Researcher: The target is a bacterial YgiT-type zinc finger protein: MPKKTKSSKPAACGSCGGTDLVRRITTYPVMLTGDLEGRQIDVGRVALHQCRACGHMMPTPAGQAKVDRLVERGIELFRDLGGPRPPAGA

The starting nanobody, numbered sequentially, is: QVQLQESGGGLVQPGGSLRLSCAASGDVSSLYAVGWYRQSPGKQRELVATITTEDIKLHVYSVKGRFTISRENAKNAWYLQMNSLKPEDTGVYYCHALSYGGRHSWGQGTQVTVSS

Here is the predicted structure of the unmutated complex.
Amino acid sequence: MPKKTKSSKPAACGSCGGTDLVRRITTYPVMLTGDLEGRQIDVGRVALHQCRACGHMMPTPAGQAKVDRLVERGIELFRDLGGPRPPAGA
Amino acid sequence: QVQLQESGGGLVQPGGSLRLSCAASGDVSSLYAVGWYRQSPGKQRELVATITTEDIKLHVYSVKGRFTISRENAKNAWYLQMNSLKPEDTGVYYCHALSYGGRHSWGQGTQVTVSS
């Protein structure tokens, strides 16, 4: 069955309005807020469109689903890893 | 069970670079996440960066653009490339691993000193 999702490309950059958009598979950074302010999750190999004028990244629907899933995972990890722990032999 | 051994620490001037290595032995196939914590004198240990077996890396914003965590699967080794080092990066850096079963493992630590 042929794929019918190719028209998910945005018409313009959501940040600057430019129309020179390129499809990439690359790292998508997510800066956390609230109780995790100052922490970042980098999600690898995300399908997205990037504006060549300003660099703004807009994940495809499949890329956004990956980002949503892995950011939730990373938030759980930050909360697990951020607590106090006894040093190993130190 | 997993054993972790750090190396690569040392004394470096501000603006310099170091590469920390963490070699794992034992039940390395059980590892989900491996990363680095640092602890300065008089301060609490803080997470610096972690890489998982899923396509995510975690790090604190203060090292953004300066530190890169990576993994070399063939050697069961993880690296923290630290560039543009600052005096506030001084501390003992610990390799840490989290297994899929929830077990935490720690290395002995390696000293990083950034001093003018």
């Amino acid at each position: 069955m042929p794929k019918k999702t190719k028209s998910s490309k945005p018409a313009a950059c959501g940040s600057c309005g430019g129309t020179d958009l390129v499809r990439r598979i690359t790292t998508y950074p997510v800066m956390l807020t609230g109780d995790l302010e100052g922490r970042q999750i980098d999600v690898g190999r995300v399908a997205l469109h990037q504006c060549r004028a300003c660099g703004h990244m807009m994940p495809t629907p499949a890329g956004q689903a990956k980002v949503d899933r892995l950011v939730e995972r990373g938030i759980e990890l930050f909360r697990d890893l951020g607590g106090p722990r006894p040093p190993a032999g130190a | 069970q997993v054993q972790l051994q750090e190396s690569g620490g040392g004394l470096v001037q501000p603006g310099g670079s170091l590469r920390l290595s963490c070699a794992a032995s034992g039940d390395v196939s059980s590892l989900y996440a491996v990363g680095w914590y640092r602890q300065s004198p008089g301060k609490q240990r803080e997470l610096v960066a972690t890489i998982t077996t899923e396509d995510i890396k975690l790090h604190v914003y203060s090292v953004k653009g300066r530190f890169t965590i990576s993994r070399e699967n063939a050697k069961n080794a993880w690296y923290l490339q630290m560039n543009s080092l600052k005096p506030e990066d001084t501390g003992v850096y610990y390799c840490h691993a989290l297994s899929y079963g929830g077990r935490h493992s720690w290395g002995q630590g390696t000293q990083v000193t950034v001093s003018s």

Modeller: All structures and binding changes here are computed, not measured.

Researcher: The first round is L58F, in CDR2, where Leu58 rests against the target's helix at Leu77 and Phe78. Is it a help, a hindrance or neither?

Modeller: A large predicted hindrance. No reliable bound arrangement emerges, perhaps because the ring is too bulky there.

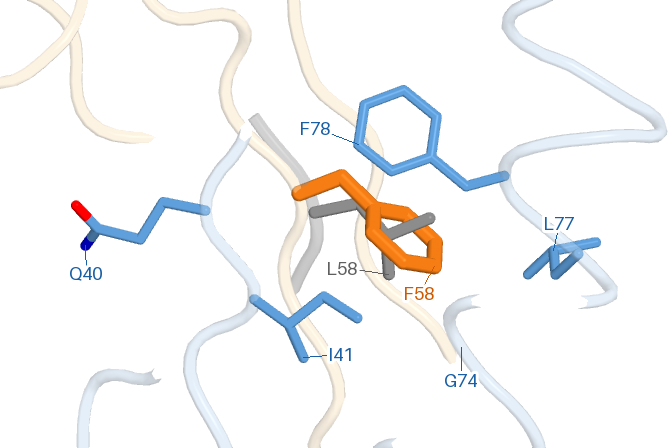
L58F near target Leu77 and Phe78, with the old side chain gray, the new orange and target residues blue. These views use one predicted model apiece and draw its polar contacts as dashes; the text follows the consensus of the predictions, so the two can differ.

Researcher: If L58V were the only difference from the parent, our best design so far, would binding stay the same?

Modeller: No, predicted binding decreases. Valine keeps target Phe78 but loses Leu77, probably being too short to span both.

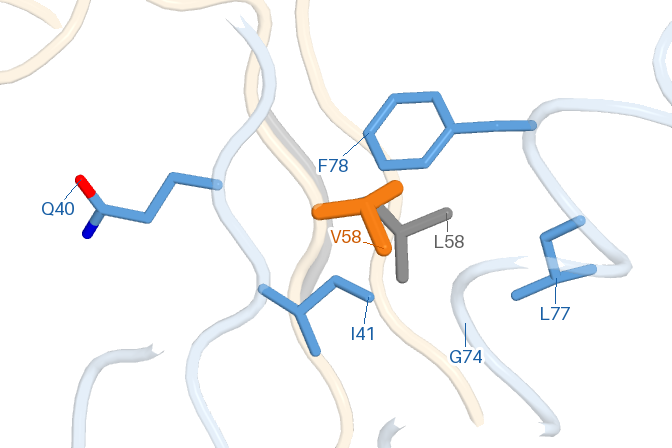
L58V with target Leu77 and Phe78.

Researcher: What is the expected outcome of L58I, at the same site?

Modeller: Probably diminished binding. Isoleucine meets target Gly74 and Leu77 but loses Phe78. As with valine, neighboring CDR2 contacts slip, suggesting that branching near the backbone fits poorly.

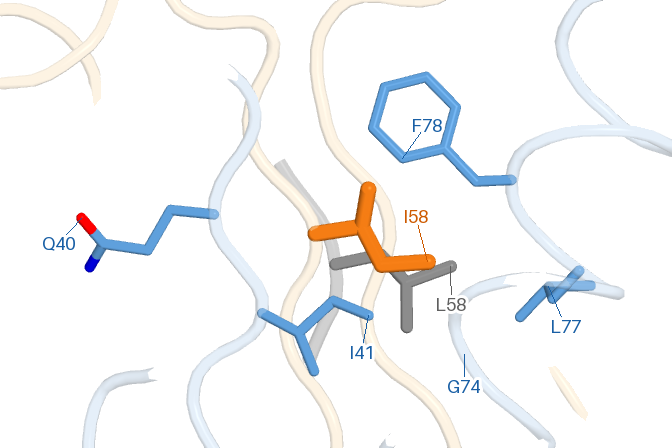
L58I with target Gly74, Leu77 and Phe78.

Researcher: Leu98, in CDR3, only grazes target Leu77 and Leu81. Your verdict on L98W?

Modeller: A major hindrance in the prediction. Tryptophan lies against both leucines and target Asp80, so the contacts don't explain the loss.

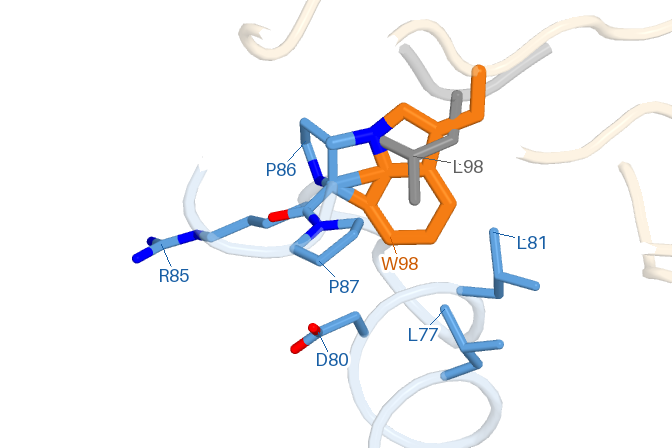
L98W with target Leu77, Asp80 and Leu81.

Researcher: His96, also in CDR3, brushes target Leu81. Would H96I leave binding unchanged?

Modeller: No, modelled binding falls sharply. Isoleucine brushes Leu81 too; histidine may instead matter for the nanobody's own shape.

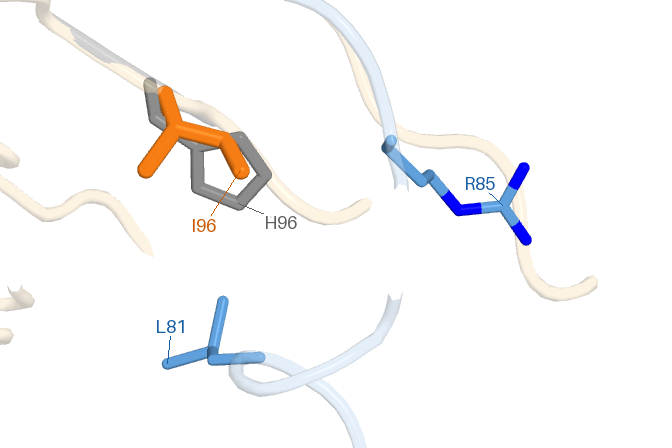
H96I with target Leu81 and Arg85.

Researcher: CDR3's His104 lies against target Arg85 and hydrogen-bonds to it. What should we expect from H104D?

Modeller: Probably weaker binding. Despite its complementary charge, aspartate holds no lasting target contact, possibly for lack of reach.

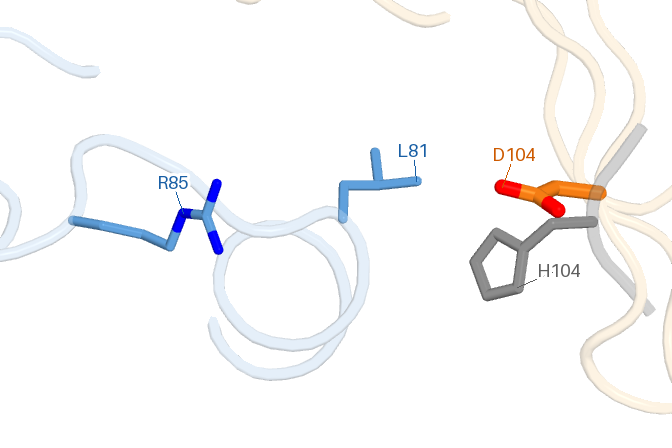
H104D with target Leu81 and Arg85.

Researcher: Tyr32, in CDR1, hydrogen-bonds to target Arg73 and leans on Leu77. Does Y32N help or hinder?

Modeller: It hinders predicted binding greatly. Asparagine keeps neither contact, and is presumably too small and polar to cover the leucine.

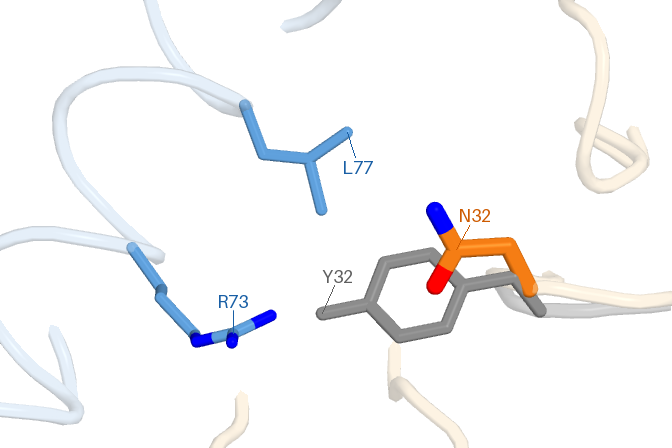
Y32N with target Arg73 and Leu77.

Researcher: His59, in CDR2, pairs backbones with target Gln40, packs against it, and also hydrogen-bonds to Gln40 and Asp42. Would binding be the same with H59L?

Modeller: No, it is predicted to increase, so this becomes the parent. Leucine retains the backbone pairing and packing, while binder Leu47 gains target Leu81 and Leu58 gains Gly74. Histidine's extra hydrogen bonds seem dispensable, perhaps because water competes for them.

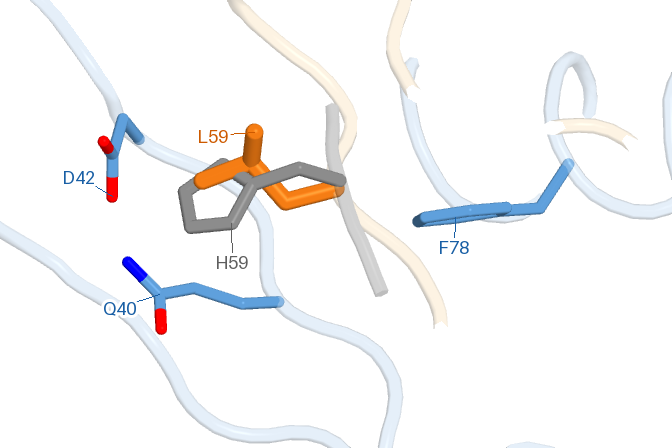
H59L with target Gln40 and Asp42.

Researcher: In this parent, His104 rests on target Pro87. What is expected of H104E?

Modeller: Probably unchanged binding, so the parent stays. Glutamate, longer than aspartate, forms a salt bridge with target Arg85, but lost Pro87 packing may offset it.

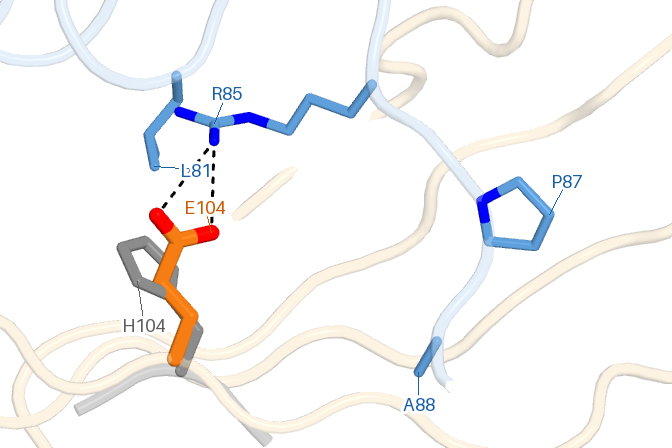
H104E with target Arg85 and Pro87.

Researcher: CDR2's Asp55 sits against target Gly44, pairing backbones with it, and forms salt bridges with target Arg45 and Lys66. How do you judge D55G?

Modeller: A predicted hindrance. Both bridges and the backbone bond disappear, and binder Ile56 loses target Ile41 and Val43. Glycine removes the charge and may also loosen the loop.

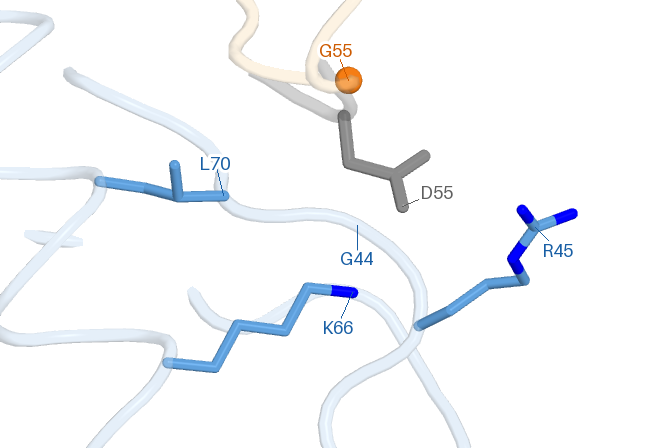
D55G with target Gly44, Arg45 and Lys66.

Researcher: Would D55N, at that same position, leave binding as it is?

Modeller: No, computed binding drops. Asparagine preserves the Gly44 contacts but neither salt bridge, which suggests the negative charge itself matters.

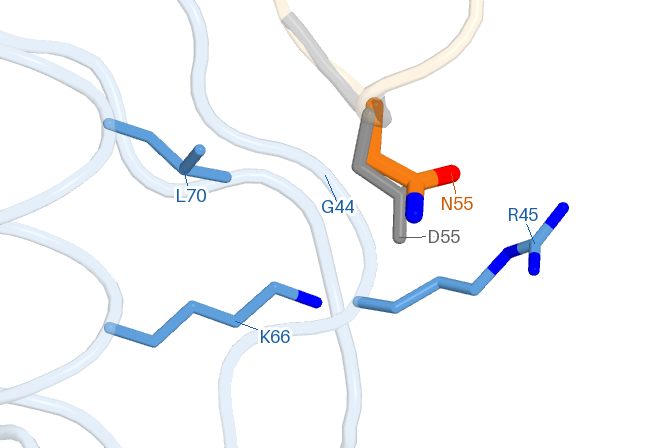
D55N with target Gly44, Arg45 and Lys66.

Researcher: His96 now grazes target Leu81 and Pro87. What is the expected outcome of H96I in this parent?

Modeller: Probably much weaker binding again. Isoleucine only skims Leu81, and the binder's framework Tyr37 shifts from target Pro87 to Leu81. The cause of so large a loss remains unclear.

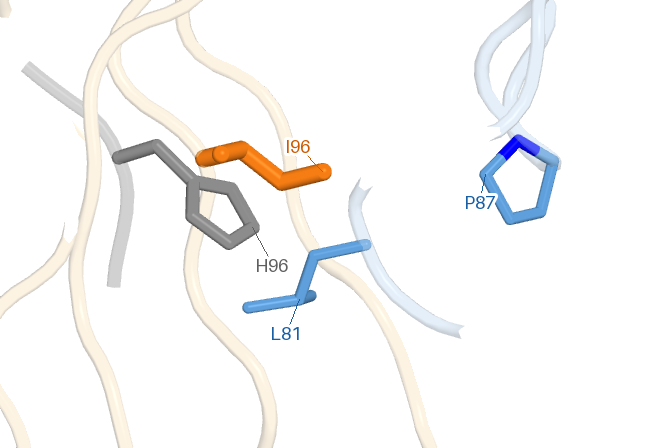
H96I with target Leu81 and Pro87.

Researcher: Ile56, in CDR2, touches the target's strand at Ile41 and Val43 and its helix at Leu70 and Arg73. Is I56L a help, a hindrance or neither?

Modeller: A predicted help, and it carries forward. Leucine gives up the strand contacts and settles on Leu70, Arg73 and Gly74. Branching farther from the backbone may fit it more snugly against the helix.

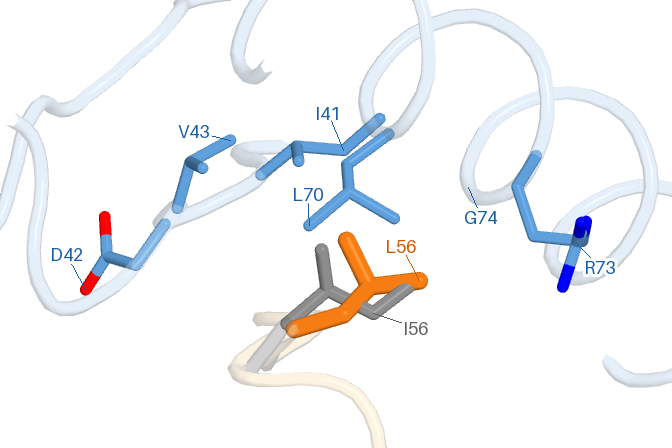
I56L with target Ile41, Val43, Leu70, Arg73 and Gly74.

Researcher: Tyr32 still leans on target Leu77. Would binding hold steady with Y32S?

Modeller: No, it decreases in the prediction. Like asparagine, serine makes no persistent target contact, suggesting this position needs a larger side chain.

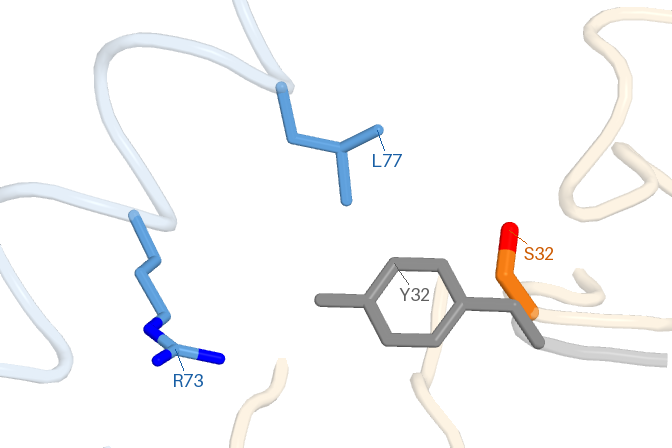
Y32S with target Arg73 and Leu77.

Researcher: CDR2's Thr52 has only a glancing contact with target Leu77. What do you expect from T52K?

Modeller: Probably improved binding, making this the new parent. Lysine hardly touches Leu77 either, so the benefit may be indirect. Binder Ala33, Thr50 and Leu58 gain contacts with target Leu77, Leu81 and Ile41, respectively, although binder Glu54 loses its salt bridge to Arg73.

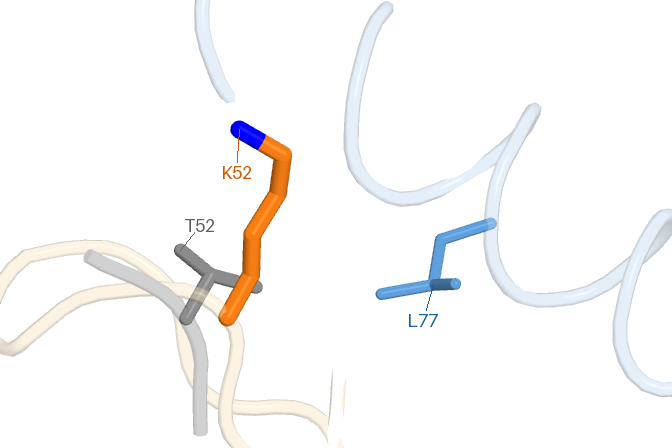
T52K with target Leu77.

Researcher: CDR2's Thr50 now sits on target Leu81. Does T50Y help or hinder?

Modeller: Neither, really, by the prediction, so threonine stays. Tyrosine also covers Leu81, while binder Tyr32 loses target Leu77; the extra bulk seems to bring no net gain.

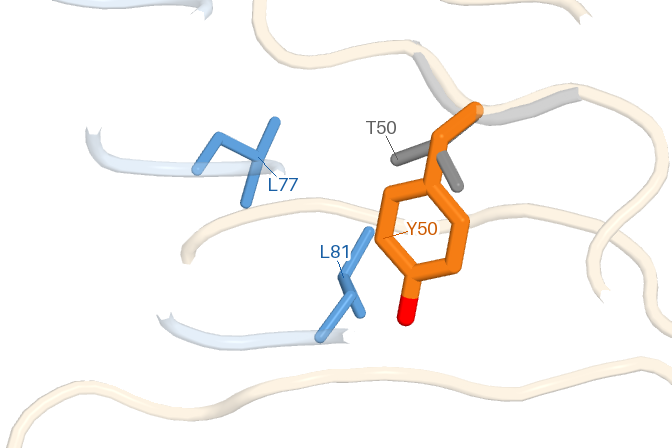
T50Y with target Leu77 and Leu81.

Researcher: His104 now just skims target Asp80 and Leu81. With H104A alone, would binding remain the same?

Modeller: Yes, predicted binding is about the same, and the parent stands. Alanine has no stable target contact, but histidine apparently contributes little here by now.

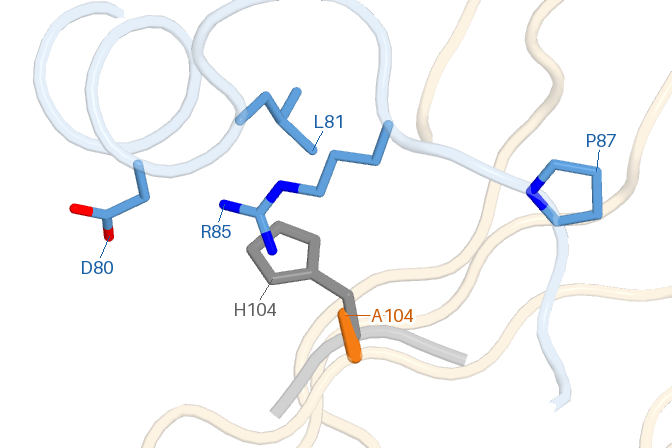
H104A with target Asp80 and Leu81.

Researcher: Which design is best overall?

Modeller: The one with the CDR2 replacements H59L, I56L and T52K, which has a confidently modelled interface and is predicted to bind far better than the start: QVQLQESGGGLVQPGGSLRLSCAASGDVSSLYAVGWYRQSPGKQRELVATIKTEDLKLLVYSVKGRFTISRENAKNAWYLQMNSLKPEDTGVYYCHALSYGGRHSWGQGTQVTVSS

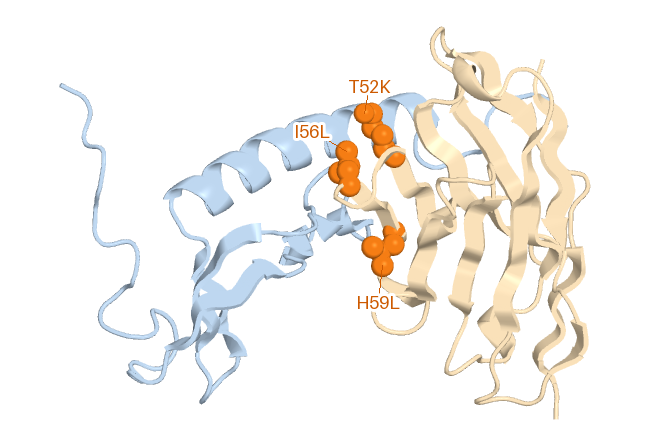
The final complex, target pale blue and binder pale orange, with side chains that differ from the start as orange spheres.

Researcher: What does this target want from a binder?

Modeller: The predictions favor well-fitted nonpolar cover for its helix from Leu70 to Leu81: leucines at binder positions 56 and 58, and Tyr32 over target Leu77. Along the target's strand and flanking loops, they favor backbone pairing through binder Asp55, Lys57, Leu59 and Tyr61, with a negative charge at 55 facing target Arg45 and Lys66. Binder Lys52 and His96 are preferred for reasons their own contacts don't reveal, while positions 50 and 104 allow some variation.

They argue against phenylalanine, valine or isoleucine at binder position 58, small polar residues at 32, neutral ones at 55, isoleucine at 96, tryptophan at 98 and aspartate at 104. Fit appears to matter more than simply adding contacts.